Designing a minibinder against a Knr4/Smi1-like protein

The target is a Knr4/Smi1-like domain-containing protein from Streptomycetaceae, possibly just one domain of it. The binder has 78 residues.

Target sequence: MAAALRGGLTSTVVHVNDLEACFGQPRGYSTVDAWEELEAAVGPLPSDYKEFVAAYGPGVVGGFLHVLHPASAGHGMFEIMERMAPLYQELVPGPIPHPVFPSEPGMVQWAITVEGDACFLVPRPGGGWRIGVWFRQWAQWEEYEDSVPDWLLRQAGGTLVIDGLPLHVRGGFVPVD

Starting binder: SNMTLEFVVDYETLNGRDKIRPVRDFIREYGGDNEPTRAAREALARAEAAGPGNEAALFQLKRAAVDLAQLVEEQARQ

Structure prediction before any mutation:
């Protein structure tokens, strides 16, 4: 079962195997129509991000970082965006350098930490997305090139250590509904 | 069913002095005979004594309340 045999499966199976080792068994959450309205407003979101949250659903990484989902039973991604966006928009442009959805164009908030830090998908000028993090306690903005699942996996696995995001200390993924 | 997330969002959307009462109410409603509750009560007493403008006391109050919320949420899943 070489990489060539697993060509179409290599990215999915490798992520699934690595993710299962770190985050446990995926549960198959929901993707149907979850993204349609948001993507109409901001453009297509990264496939790997959408596949990750479809597999794992909303949950808590390392007991610290809450991953949001638009189809969550309670406190879904859109509800959180609606409640939090005014807070971030007061800081734009400035400490937060880019507009935030529901601004169009705008960054899409996909996570929040127990410290109130915010994780965004940040649109690139030429298309595609990167990760942006607002570290609320320190009033600090950082951006990362990783995909969401790789960024989470590397931190929970300890090969990427980010001050203020102690995902490696506890590790793991605890699903929420 | 995400009590911790709801608490964090509620807390972060409030201003200084307004943050104390919701935490007090949360401890009263959900507190029990456990270490996170005791820590939250202690942090609350310090925040009330320091006044609503003491950011360090408010930050420690937030931390303790989140720990309590996570315990309550974890217990509800069992």
């Amino acid at each position: 079962m070489a990489a060539a045999l697993r060509g179409g499966l290599t990215s999915t199976v490798v992520h699934v195997n690595d993710l299962e080792a770190c985050f446990g068994q995926p549960r198959g959450y929901s993707t149907v129509d979850a993204w349609e309205e948001l993507e109409a407003a901001v453009g297509p979101l990264p496939s790997d991000y959408k596949e990750f949250v479809a597999a794992y659903g909303p949950g808590v990484v390392g007991g610290f970082l809450h991953v949001l989902h638009p189809a969550s039973a309670g406190h879904g991604m859109f509800e959180i965006m609606e409640r939090m966006a005014p807070l971030y928009q007061e800081l734009v442009p400035g400490p937060i350098p880019h507009p935030v959805f529901p601004s169009e164009p705008g960054m899409v908030q996909w996570a929040i930490t127990v410290e109130g830090d915010a994780c965004f998908l940040v649109p690139r000028p030429g298309g595609g997305w990167r990760i942006g993090v607002w570290f609320r306690q320190w009033a600090q903005w950082e951006e990362y090139e990783d995909s969401v699942p790789d960024w989470l996996l590397r931190q929970a696995g300890g090969t990427l250590v980010i001050d203020g995001l102690p995902l490696h200390v506890r590790g793991g993924f605890v699903p929420v509904d | 069913s995400n009590m911790t997330l709801e608490f964090v969002v509620d807390y972060e959307t409030l201003n200084g002095r307004d943050k104390i009462r919701p935490v007090r109410d949360f401890i009263r409603e959900y507190g029990g005979d456990n270490e996170p509750t005791r820590a939250a009560r202690e942090a609350l007493a310090r925040a009330e004594a320091a006044g609503p403008g003491n950011e360090a006391a408010l930050f420690q109050l937030k931390r303790a309340a989140v720990d309590l919320a996570q315990l309550v949420e974890e217990q509800a899943r069992q």

The target's site combines a helical stretch carrying Ile80 and Arg83, the strand residue His66, loops bearing His75, Val114 and Glu115, and nearby Arg136 and Gln137. The binder meets it mainly with helices 1 and 4. Every structure and outcome here is a computer prediction, not a measurement. Each round is compared with the incumbent, the best design up to that point.

1. E6H with T13F, both in helix 1, ranks lower. Glu6 hydrogen-bonds to the target's His75, whereas histidine bonds to the backbone of neighboring Gly74. Phe13 reaches the target's Arg83 and Leu87, but binder Asn2 loses its bond to target His66. The added aromatic contact apparently does not make up for this rearrangement.

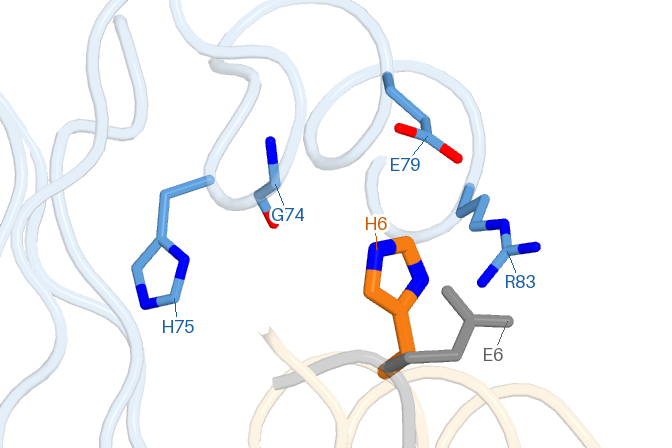
E6H near target Gly74, His75, Glu79 and Arg83, with the old side chain gray, the new one orange and target residues blue. Here and below, any dashes link polar atoms that lie close in one sampled model; the text goes by what most predictions agree on, which may be fewer bonds.

2. V8Q plus V66W ranks far lower, with no reliable placement on the target. These valines, from helices 1 and 4, both rest against the target's Val114. A polar glutamine and a bulky tryptophan plausibly spoil that compact hydrophobic fit, though either could be responsible.

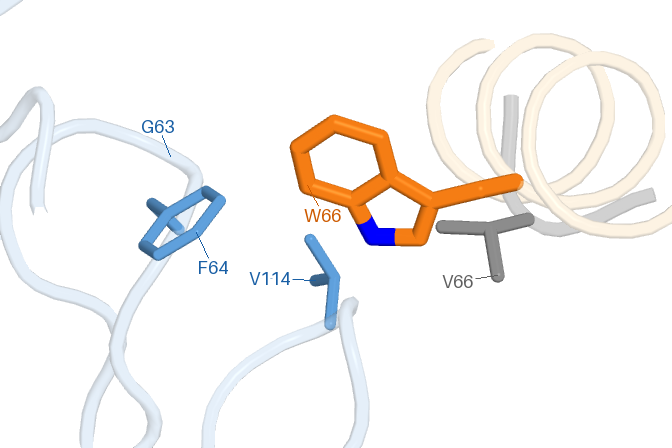
V66W, overlaid on the earlier pose, beside target Gly63, Phe64 and Val114.

3. L5G and E6Q give a much lower ranking and an uncertain binding mode. Leu5 lightly brushes the target's His66, Leu68, His75, Ile80 and Ile112. Glycine removes that side chain and tends to loosen a helix, while glutamine removes the charge beside target His75.

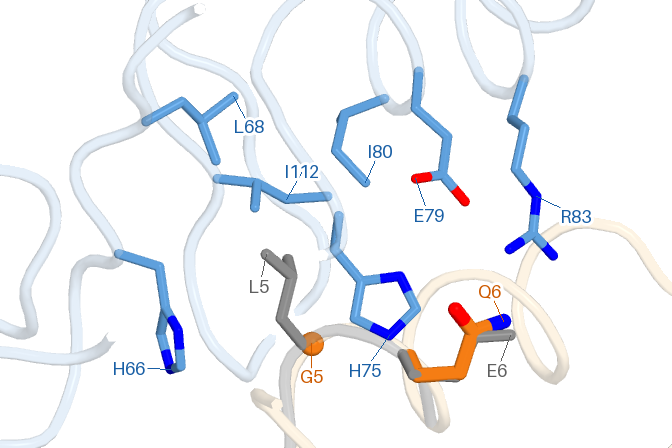
L5G and E6Q, overlaid on the earlier pose, among target His66, Leu68, His75, Glu79, Ile80 and Arg83.

4. With E6S, V8E and E12Y, the design ranks far lower and cannot be placed with confidence. Serine has less reach toward the target's His75, Glu8 puts a charge where valine met target Val114, and tyrosine cannot reproduce Glu12's salt bridge to target Arg136. Any of these could be costly.

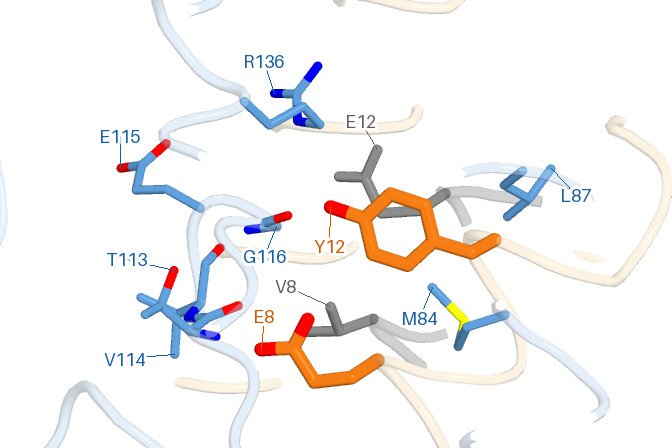
E12Y and V8E near target Met84, Val114, Glu115, Gly116 and Arg136.

5. T4I, V9R and V66L together rank much lower, again without a dependable pose. Thr4 lies against the target's His66, Val9 against its Ile80 and Arg83, and binder Val66 against its Val114. All the replacements are larger, and Arg9 would bring positive charge to target Arg83, so crowding and repulsion are both plausible.

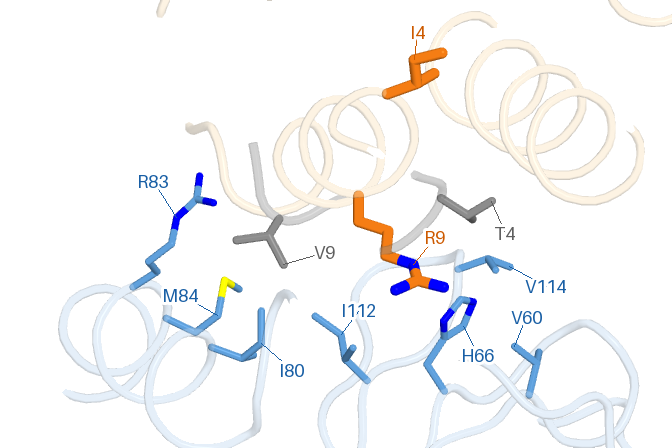
V9R and T4I, overlaid on the earlier pose, near target His66, Ile80, Arg83 and Met84.

6. N2L with E6D ranks below the incumbent. The shorter Asp6 keeps the hydrogen bond and packing with the target's His75. In the binder's opening loop, however, Leu2 finds no lasting partner, where Asn2 bonded to target His66 and touched Val176. That loss is the more visible explanation, although the substitutions are not separated.

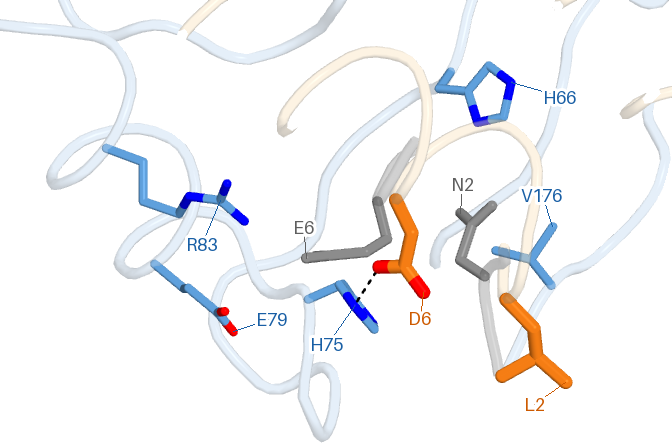
N2L and E6D with target His66, His75, Glu79, Arg83 and Val176.

7. D10E, E12R and R77I send the ranking far lower, and the pose becomes unreliable. Glu10 retains the charge that paired Asp10 with the target's Arg83, and Arg77 only grazed target Val174. The likeliest culprit is Arg12, which replaces the acidic partner of target Arg136 with a like charge.

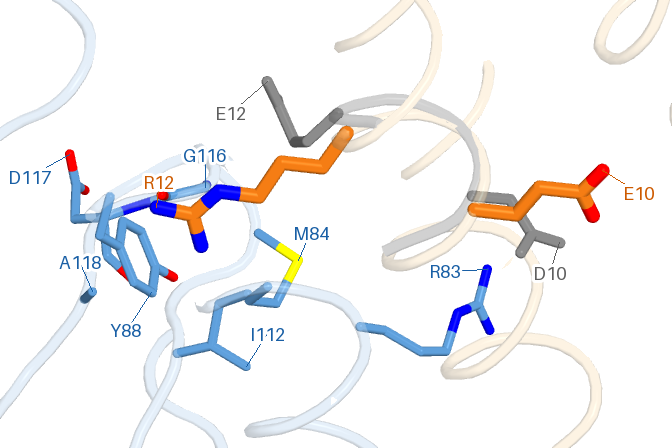
E12R and D10E, overlaid on the earlier pose, near target Arg83, Met84, Tyr88 and Gly116.

8. T4H plus V8T ranks far lower, leaving no trustworthy complex. Histidine is bulkier than the threonine lying against the target's His66. Thr8 keeps valine's shape but offers a hydroxyl to target Val114. Rounds 2 and 4 also made position 8 polar, suggesting that it needs to stay hydrophobic.

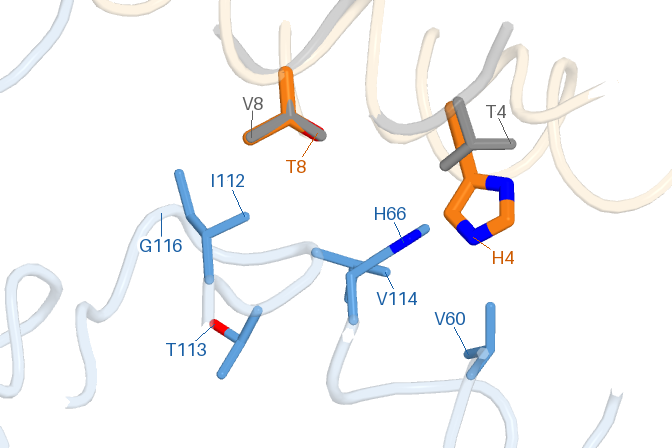
V8T and T4H near target Val60, His66, Ile112 and Val114.

9. D10E with K62L ranks higher and becomes the incumbent. In helix 4, Lys62 bonded to the backbone of the target's Glu115 but sat close to its positive Arg136. Leucine gives up both the bond and the repulsion, just grazing target Val114. Glu10 loses the salt bridge to target Arg83, while binder Leu5 gains contact with target His75. Relief of repulsion may explain the gain, though K62L is not tested alone.

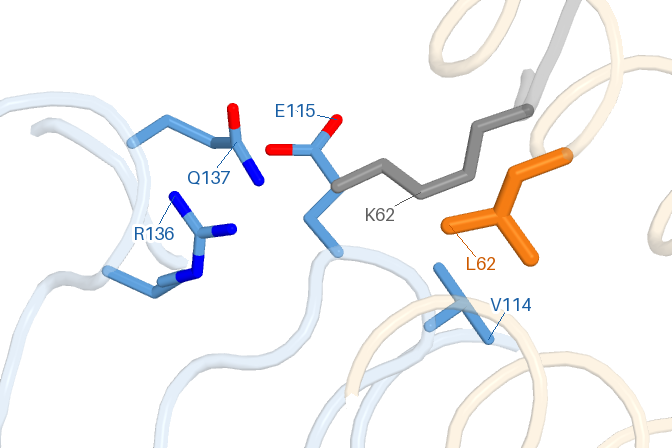
K62L beside target Val114, Glu115, Arg136 and Gln137.

10. V23A and A76Q rank higher still, and both are carried forward. These positions, in helices 2 and 4, have no sustained target contact before or after. Elsewhere, binder Leu62 settles against target Glu115, and binder Glu12 shifts from target Met84 to Gly116. Any benefit is probably indirect.

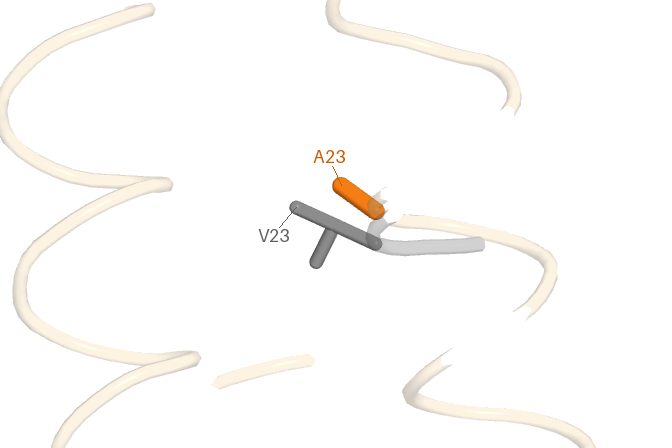
V23A, with the old binder overlaid on the new pose and no target residue close enough to draw.

11. F59Y, R63M and Q70L, all in helix 4, rank far lower. Tyr59 adds hydrogen bonds to the target's Glu115 and Gln137, which phenylalanine only leaned against. But Met63 loses arginine's salt bridge to that same Glu115, and Leu70 loses glutamine's bond to the backbone of target Gly63. Those polar anchors may be worth more than the new bonds.

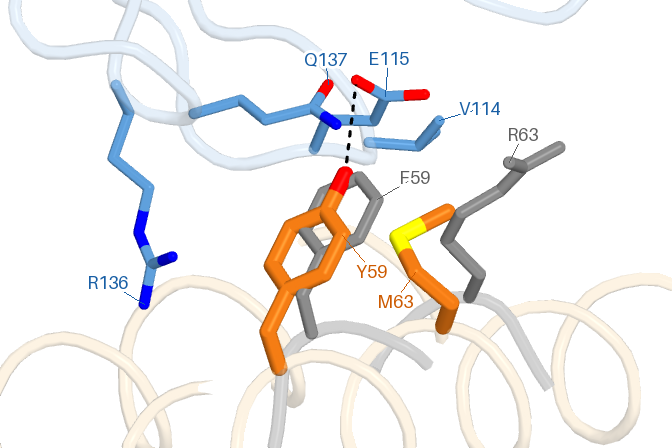
F59Y and R63M facing target Val114, Glu115, Arg136 and Gln137.

12. A much lower ranking follows L5I, E12L and F59Y. Ile5 trades the target's Leu68 for Ile80, and Tyr59 again bonds to target Glu115 and Gln137. Leu12 nestles against target Met84, Gly116 and Arg136 but cannot form the salt bridge. That loss is a likely cause, though F59Y, shared with round 11, remains suspect.

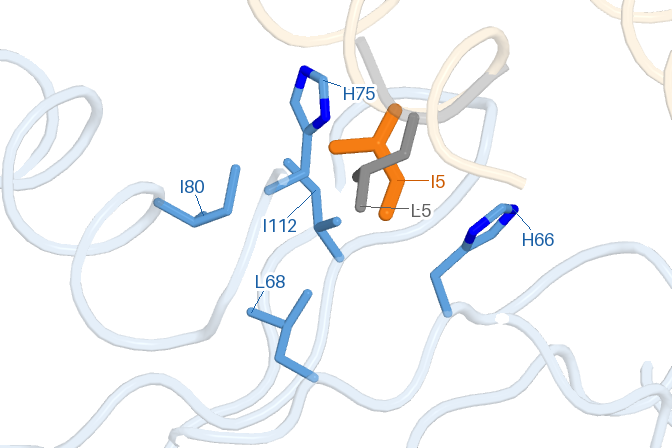
L5I among target His66, Leu68, His75, Ile80 and Ile112.

13. R28E with E29R ranks about level, so the incumbent stays. The pair swaps neighboring charges in helix 2, preserving net charge, and neither position engages the target before or after.

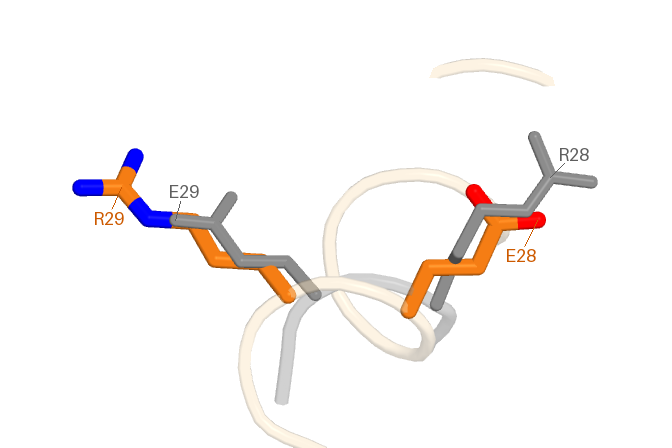
R28E and E29R, with no target residue near enough to show.

14. N2Y and E6Y rank far lower, with no credible placement. In the incumbent, Asn2 only skims the target, while Glu6 lies against target His75 and now forms a salt bridge to Arg83, despite nearby Glu79. The tyrosines remove that charge pairing and may crowd this end of the site.

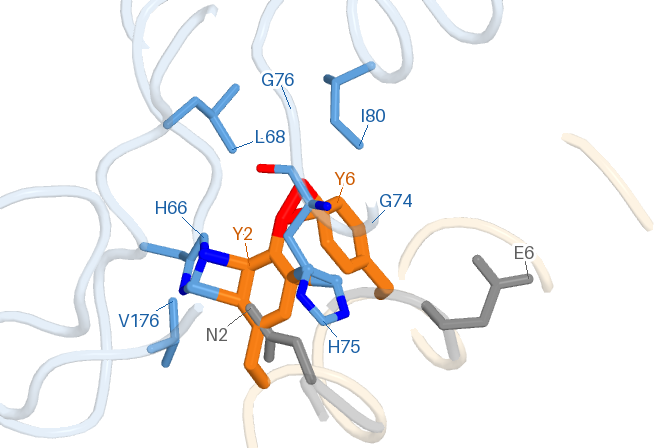
N2Y and E6Y near target His66, Leu68, Gly74, His75 and Ile80.

15. Combining N2Y, L5Q and E12D also ranks much lower and leaves the pose unresolved. Besides adding bulk at position 2, it puts a polar group where Leu5 meets the target's His66, Leu68 and His75. Asp12 keeps its charge but may fall short of target Arg136. The effects cannot be untangled.

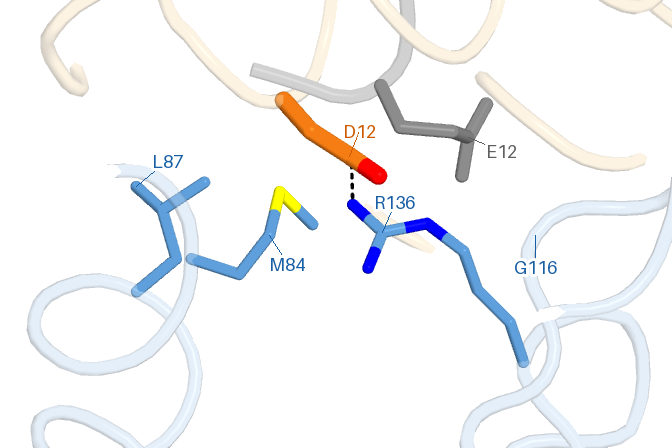
E12D near target Met84, Leu87, Gly116 and Arg136.

16. P22L plus R28E leaves the ranking essentially unchanged, and the pair is not adopted. Both sit in helix 2, away from the interface. Binder Lys19 is no longer close to target Arg136, but easing that repulsion brings no evident benefit.

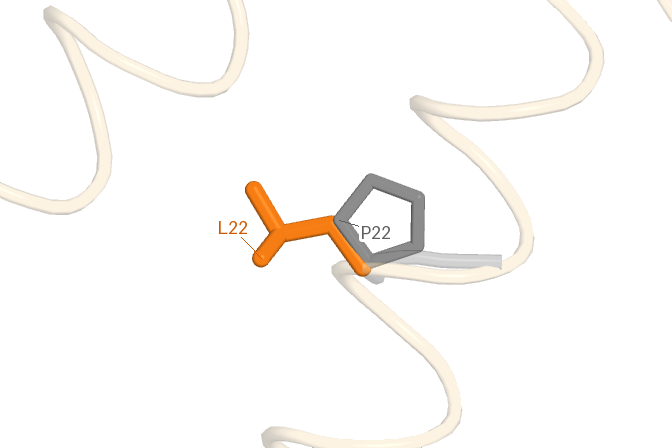
P22L, with no target residue within drawing distance.

17. P22L, R28E and D67P rank higher, and all are kept. Since the first two made no difference in round 16, D67P appears decisive in this background. None makes steady target contact, yet binder Asn2 gains a bond to the backbone of target Gly74 and binder Phe59 reaches target Arg136, while binder Glu6 stops leaning on target His75. Proline usually disrupts helices and might subtly reshape helix 4, but the contacts do not establish a mechanism.

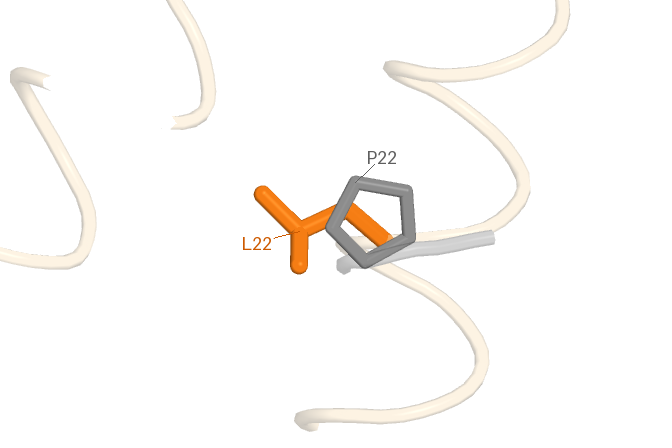
P22L, shown without target residues because none lies close enough.

The round 17 design is the overall best. It carries D10E, P22L, V23A, R28E, K62L, D67P and A76Q, ranks far higher than the start, and has a confidently predicted interface.

Final binder: SNMTLEFVVEYETLNGRDKIRLARDFIEEYGGDNEPTRAAREALARAEAAGPGNEAALFQLLRAAVPLAQLVEEQQRQ

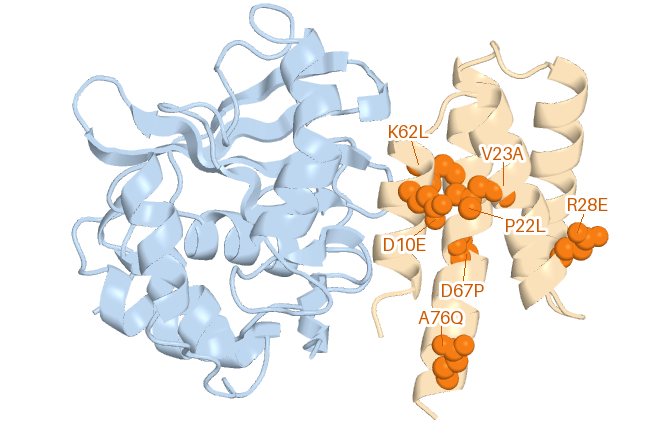
The final complex, with the target pale blue, the binder pale orange and side chains that differ from the start as orange spheres.

What does this target want? The predictions favor compact hydrophobic side chains at the center: binder Val8 and Val66 around target Val114, and binder Leu5 and Val9 against target Ile80. Around that core they favor complementary charges, with binder Glu12 pairing with target Arg136, Glu6 with target Arg83, and Arg63 with target Glu115. In helix 4, Phe59 and an uncharged Leu62 cover the target's Glu115 region. At the edges, the binder's polar Asn2, Thr4 and Gln70 meet target Gly74, His66 and Gly63, respectively.

The predictions disfavor polar or oversized residues in the core, positive charge facing the target's arginines, and giving up salt bridges for extra packing. Positions outside the interface are worth exploring too. Because the substitutions come in groups, these preferences are inferences, and actual binding remains untested.